The target is an ABM domain-containing protein from Gonapodya prolifera.

Target sequence: MVIRTVAVLKAKKEQAEEVGKILADGAKAVKLNEPGCIEYTLLQDKSDPAVFIFVEQWKDEAAVEAHRTAPHFIEMNKKLKGKMGGAPSIHRVEPKA

Starting minibinder sequence: GGPNPFFFQFYAYFDDDEAVDEARELFEKEYPNPDPDDQTALNLFYEIATAVYDRRQAEKAAQ

Modelled complex:
């Protein structure tokens, strides 16, 4: 069964541009290297440029686990060290309509 | 293999690996296998790690 996730992540204000670049490069790597990825769309809030949203779809739980341990995903997180603020907001979702 | 997905993301939030490691030890006493998608657990861990981080920064400044 398809796994759907919405992640809302906030960069520290002074780091927003660099975080956006790191996340965009990471999203490109996910789409290129992860066959279990159906969707991995990076969005930036138009009112608060420090707010980034991932809209994700995965083929199954195995695809999610592969994503969490992927070298390119781990590298993206290392580049983000100390640049994020506020707790991550991560939601597994299902269609309501 | 690889890093624990619940805790690994939090190195992005704190420029102090030992703060995250210490917070993990405290957290696992009550929550030994947290679900990476559990928002309540994520919020609680962030609060604990922030407190550990702030204490460690104050200790470093006092030296």
């Amino acid at each position: 069964m398809v796994i759907r996730t919405v992640a809302v992540l906030k960069a520290k204000k002074e780091q927003a541009e660099e975080v956006g670049k790191i996340l965009a490069d990471g999203a490109k790597a996910v789409k290129l290297n992860e066959p279990g990825c159906i969707e991995y769309t990076l969005l930036q809030d138009k009112s608060d440029p420090a707010v980034f949203i991932f809209v994700e779809q995965w083929k199954d739980e195995a695809a999610v686990e592969a994503h969490r341990t992927a070298p390119h995903f781990i590298e993206m997180n290392k580049k983000l060290k100390g640049k994020m603020g506020g707790a991550p907001s991560i939601h597994r979702v299902e269609p309501k309509a | 293999g690889g890093p624990n997905p619940f805790f690994f993301q939090f190195y992005a939030y704190f420029d102090d690996d030992e703060a995250v490691d210490e917070a993990r030890e405290l957290f696992e006493k009550e929550y030994p296998n947290p679900d990476p998608d559990d928002q309540t657990a994520l919020n609680l861990f962030y609060e604990i790690a922030t407190a550990v981080y702030d204490r460690r920064q104050a200790e470093k400044a006092a030296q």

The structures and binding effects described here are computed, so they are plausible estimates and not measurements.

## Variant 1: Q9R

Q9, in the binder's first helix, only grazes target N77, P88 and I90. Replacing it with arginine comes out ahead in the prediction, and Q9R enters the running best. Arginine brushes the same residues just as lightly, so the contacts do not explain the gain.

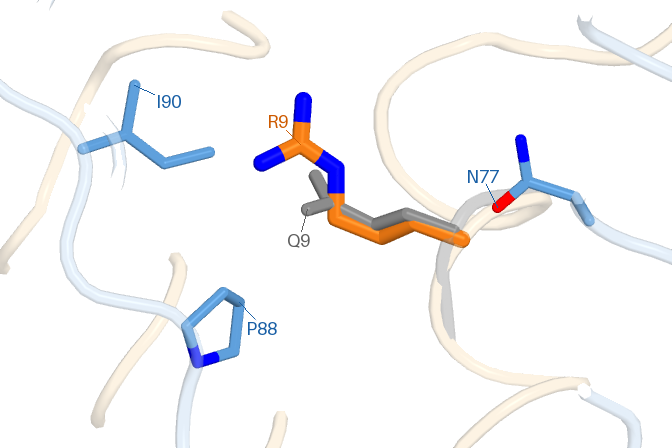
Q9R beside target N77, P88 and I90, with the old side chain gray, the new one orange and target residues blue. Each close-up shows one of several predicted models, with close polar atoms joined by dashes; a bond that most other predictions lack is treated as absent in the text.

## Variant 2: L42I

L42, in the binder's third helix, rests against target I90. Isoleucine is computed to be favorable and is carried forward. It reaches target P88 as well as I90, while binder F10 loses its contact with P88. Branching nearer the backbone probably suits this nonpolar patch.

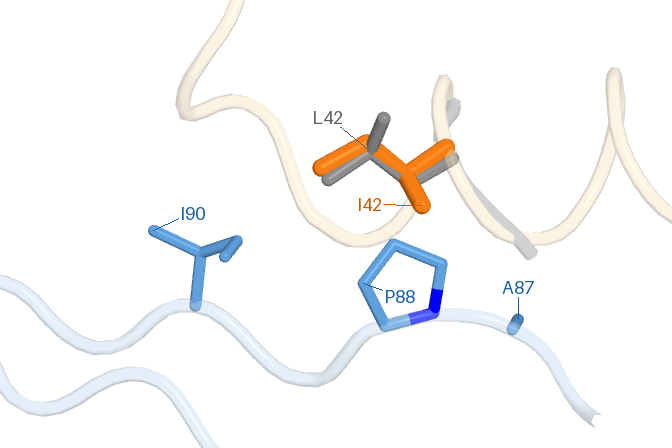
L42I with target A87, P88 and I90.

## Variant 3: F8N+Y46I

Binder F8 lies against target I74, N77 and K78, while binder Y46 covers target G86 and A87 and hydrogen-bonds to the G86 backbone. The double mutation falls far behind in the prediction. No reliable bound arrangement emerges, and this variant alone cannot separate the two effects.

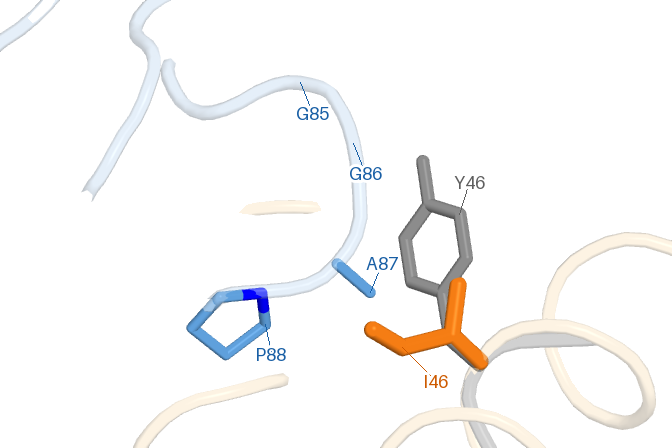
Y46I overlaid on the earlier design's pose, with target G85, G86, A87 and P88.

## Variant 4: F8N

Here only the first-helix ring that meets target I74, N77 and K78 is replaced. The computed effect is strongly unfavorable. Asparagine hydrogen-bonds to the target R68 backbone but gives up the ring's packing, and binder R9 now sits near the like charge of R68. A small polar group apparently cannot replace the broad nonpolar surface.

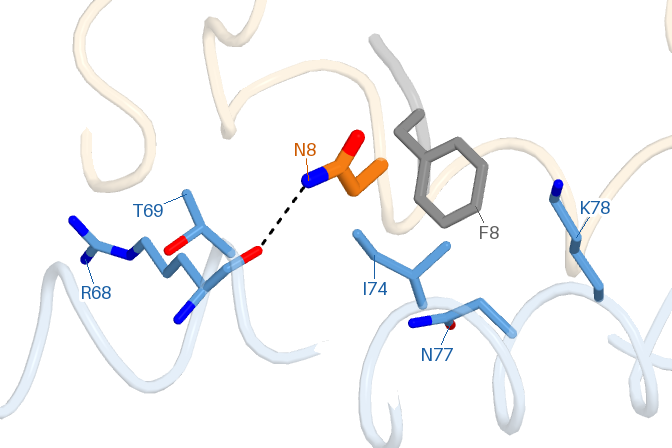
F8N with target R68, T69, I74, N77 and K78.

## Variant 5: Y46I

Binder Y46, the third-helix contact with target G86 and A87, now changes by itself. The variant comes out far behind in the prediction, with no dependable pose. Isoleucine lacks both the flat ring and the hydroxyl, which plausibly suit the exposed backbone of this glycine-rich loop.

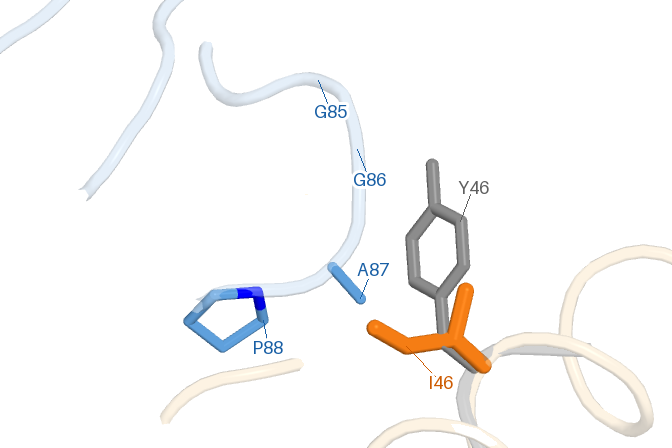
Y46I superimposed on the earlier design's pose, near target G85, G86, A87 and P88.

## Variant 6: E25R

E25, in the binder's second helix, has no consistent contact with the target. Reversing its charge leaves the prediction essentially unchanged, and the mutation is not kept. Arginine finds no partner either, as expected away from the interface.

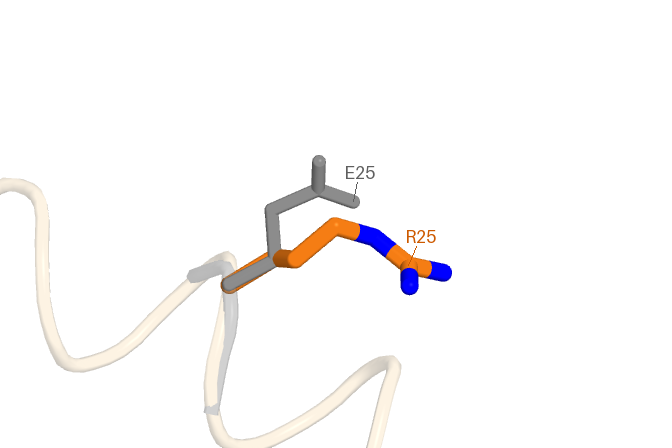
E25R, with no target residue close enough to draw.

## Variant 7: F14L

F14, in a binder loop, lightly touches target G82. Leucine is computed to be highly unfavorable. It grazes target K81 instead, and backbone hydrogen bonds vanish between binder Y11 and target G82, and between binder A12 and target K83 and M84. The ring may therefore support the neighboring binder backbone.

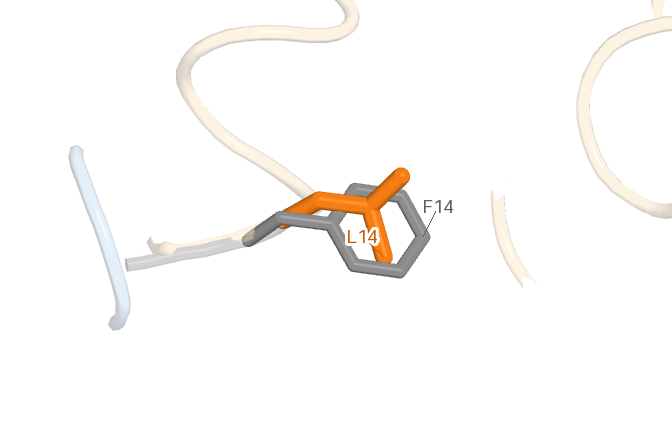
F14L, with no target residue near enough to show.

## Variant 8: I42S

Binder I42 sits against target P88 and I90. Serine puts the design far behind in the prediction. It makes no lasting target contact, and although binder R9 and F10 settle against I90 and P88, the Y11 backbone bond to target G82 is lost. Serine is probably too small and polar for this patch.

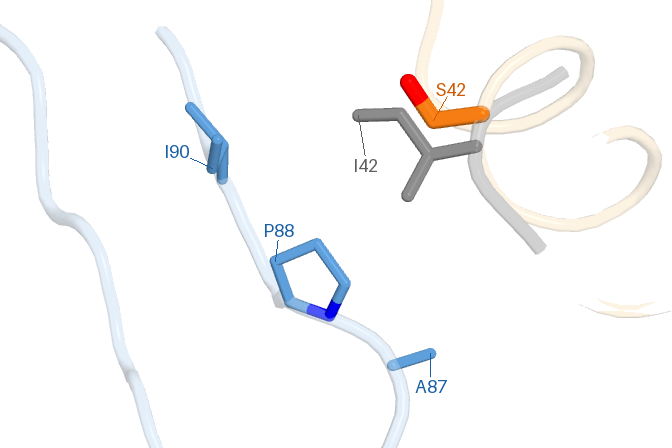
I42S with target A87, P88 and I90.

## Variant 9: F8I

Isoleucine replaces the binder ring that spans target I74, N77 and K78. The change is computed to be unfavorable, though less so than asparagine. Of those partners only I74 remains, suggesting that nonpolar character helps but that the ring's reach also matters.

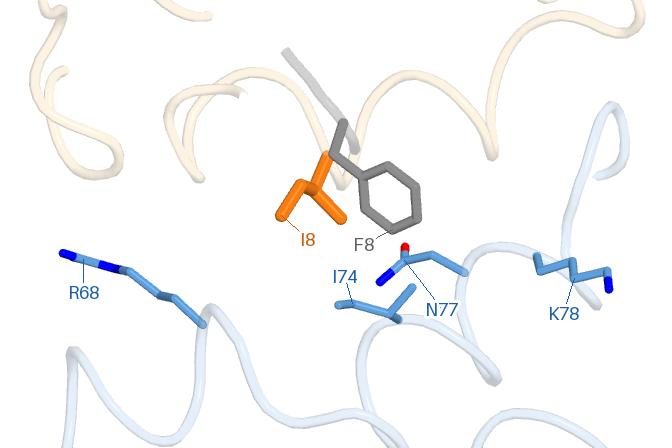
F8I with target R68, I74, N77 and K78.

## Variant 10: Y13R

Binder Y13 lies across target M84, G85, G86 and P88. With arginine, the prediction is much less favorable. The new side chain retains M84 and P88 and hydrogen-bonds to the G86 backbone, but backbone bonds to target G82 and K83 disappear. A flexible, charged chain seems to brace this loop less well than a ring.

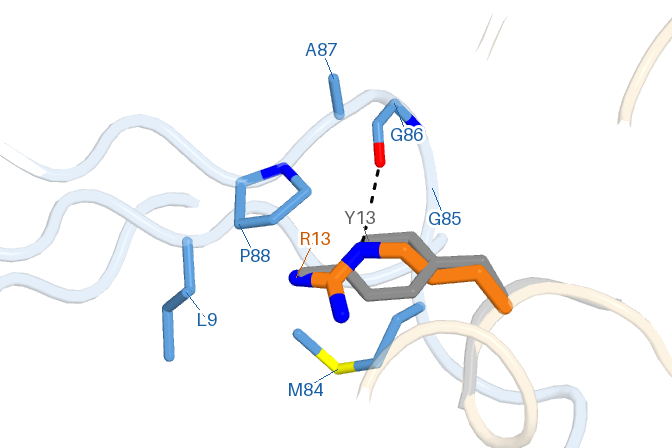
Y13R with target L9, M84, G85, G86, A87 and P88.

## Variant 11: R9K

Binder R9 skims target N77, P88 and I90. Lysine, which has the same charge, comes out far behind in the prediction. It packs more closely on P88 and I90, yet binder P3, F8 and Y11 lose their respective contacts with target I74, K78 and G82. Positive charge alone does not seem to account for arginine's advantage.

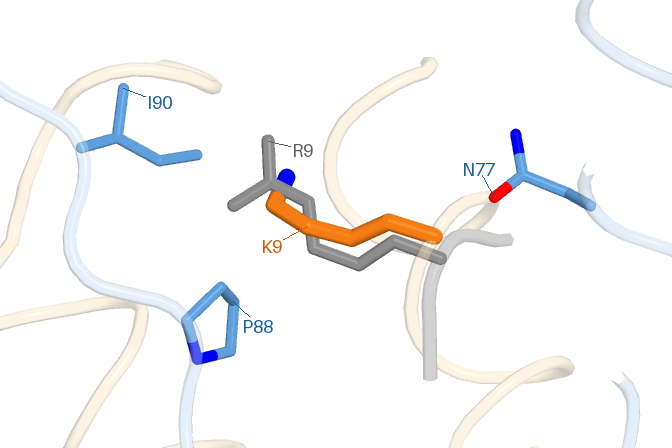
R9K with target N77, P88 and I90.

## Variant 12: R9F

Phenylalanine takes the place of the same binder arginine and its light contacts with target N77, P88 and I90. A large computed penalty follows. The ring meets target F73, but the contacts lost with lysine are lost again. Closer packing here may displace the first helix.

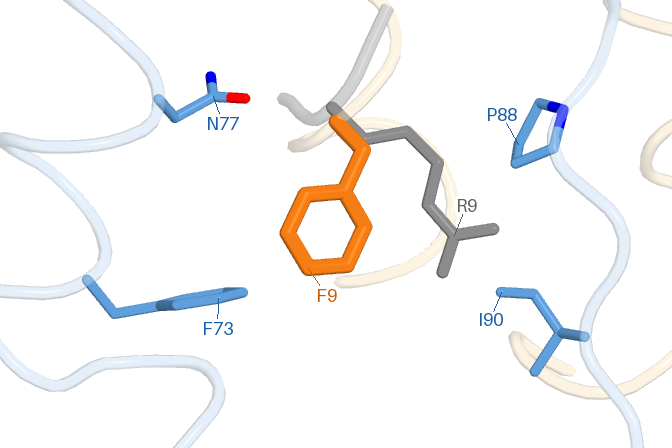
R9F with target F73, N77, P88 and I90.

## Variant 13: F8W

This mutation enlarges the binder ring resting on target I74, N77 and K78. Tryptophan comes out behind in the prediction. It adds target F73 and a backbone hydrogen bond to N77, but leaves K78, and binder Y11 loses its bond to target G82. The site appears to fit phenylalanine's size better.

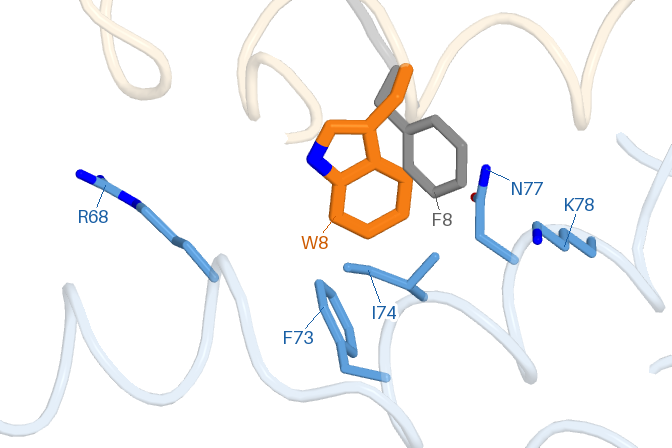
F8W with target R68, F73, I74, N77 and K78.

## Variant 14: R9V

Short, branched valine replaces binder R9, which just reaches target N77, P88 and I90. It is computed to be unfavorable, though milder than lysine or phenylalanine. Valine contacts target F73, while binder F8 and Y11 again let go of target K78 and G82. Even a small side chain may thus shift the helix, and arginine's advantage remains unexplained.

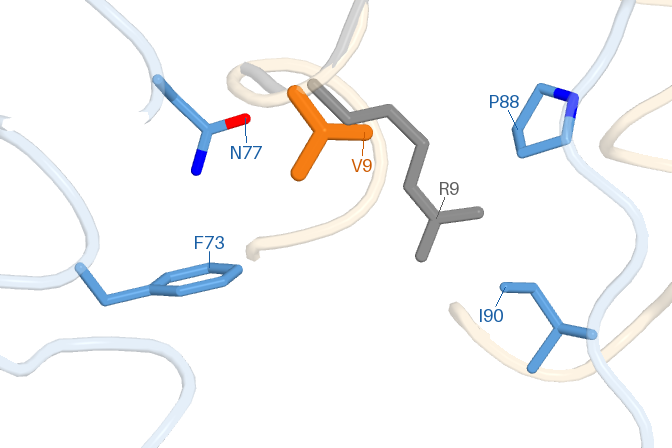
R9V with target F73, N77, P88 and I90.

## Variant 15: I42V

Binder I42, which contacts target P88 and I90, is shortened by one carbon. The design drops behind in the prediction. Valine keeps P88 but misses I90, whereas leucine had the opposite shortcoming. Isoleucine probably benefits from bridging both.

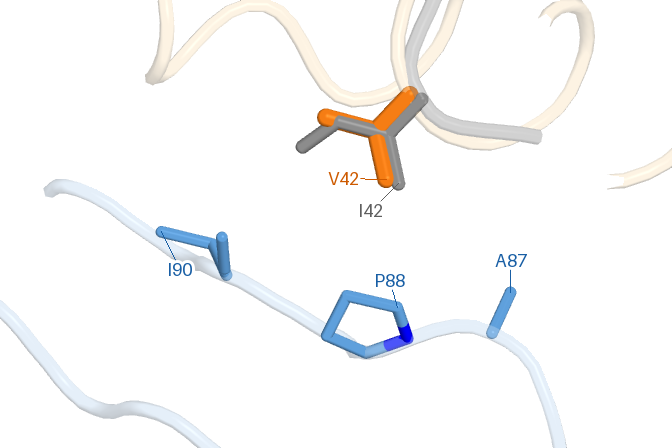
I42V with target A87, P88 and I90.

## Variant 16: F8N+R9Q

This variant replaces binder F8, seated on target I74, N77 and K78, and restores the original glutamine in place of R9, which grazes target N77, P88 and I90. The pair is computed to be strongly unfavorable. Both amides touch the target only faintly. Removing arginine does not rescue F8N, so repulsion from target R68 is unlikely to be that mutation's main cost.

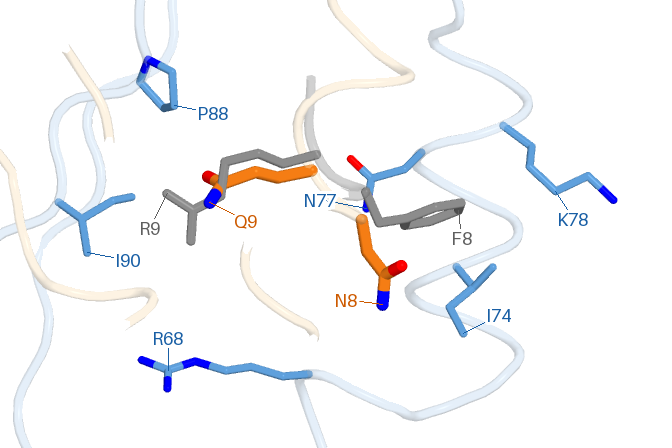
F8N+R9Q with target R68, I74, N77, K78, P88 and I90.

## Variant 17: N43F

N43, in the binder's third helix, makes glancing contact with target A87 and P88. Phenylalanine lands far behind in the prediction. It presses against A87, but the backbone bond between binder Y11 and target G82 disappears. The added bulk may nudge the partners out of register.

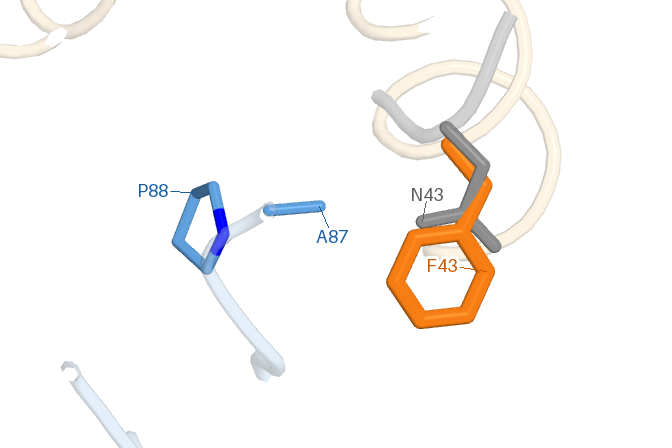
N43F with target A87 and P88.

## Variant 18: P5W+D21E

Binder P5, in the first helix, touches target R68, while D21, in the second, has no persistent target contact. Together the mutations come out ahead in the prediction, and both are kept. W5 retains R68 and extends to target F73 and N77, while E21 remains out of contact. A broad ring could suit these arginine, aromatic and amide groups, but neither mutation is tested alone.

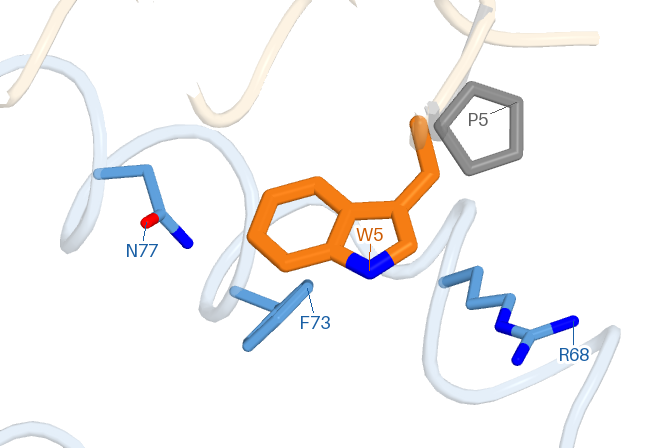
P5W with target R68, F73 and N77.

## The resulting design

The overall best carries P5W+Q9R+D21E+L42I. It comes out far ahead of the start in the prediction, with a confidently modelled interface.

Final sequence: GGPNWFFFRFYAYFDDDEAVEEARELFEKEYPNPDPDDQTAINLFYEIATAVYDRRQAEKAAQ

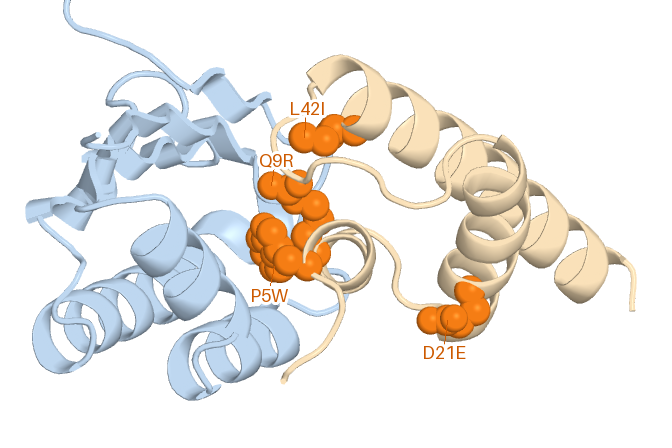
The final complex, with the target pale blue, the binder pale orange and side chains that differ from the start as orange spheres.

## What the target asks of a binder

The predictions favor aromatic rings at several binder positions: F8 against target I74, N77 and K78, Y13 and Y46 along the target loop from M84 to P88, and F14 beside it. W5 fits this pattern, although its gain is shared with D21E. Binder position 42 does best with isoleucine, spanning target P88 and I90, and position 9 with arginine, despite its light contacts.

The modelled interface also has a polar framework. The backbone of binder Y11 and A12 bonds to target G82 through M84, and binder Q39 bonds to the backbone of target P88 and I90. Binder D17 forms a salt bridge with target K81, as does binder D37 with target R68 and R92. None of these binder residues is varied here.

The predictions disfavor shrinking the rings or I42, replacing them with polar residues, and adding bulk at binder positions 8 or 43. Most unfavorable variants lose the bond between binder Y11 and target G82, often while gaining a local contact, which suggests that a new contact helps only if the existing backbone pairing survives.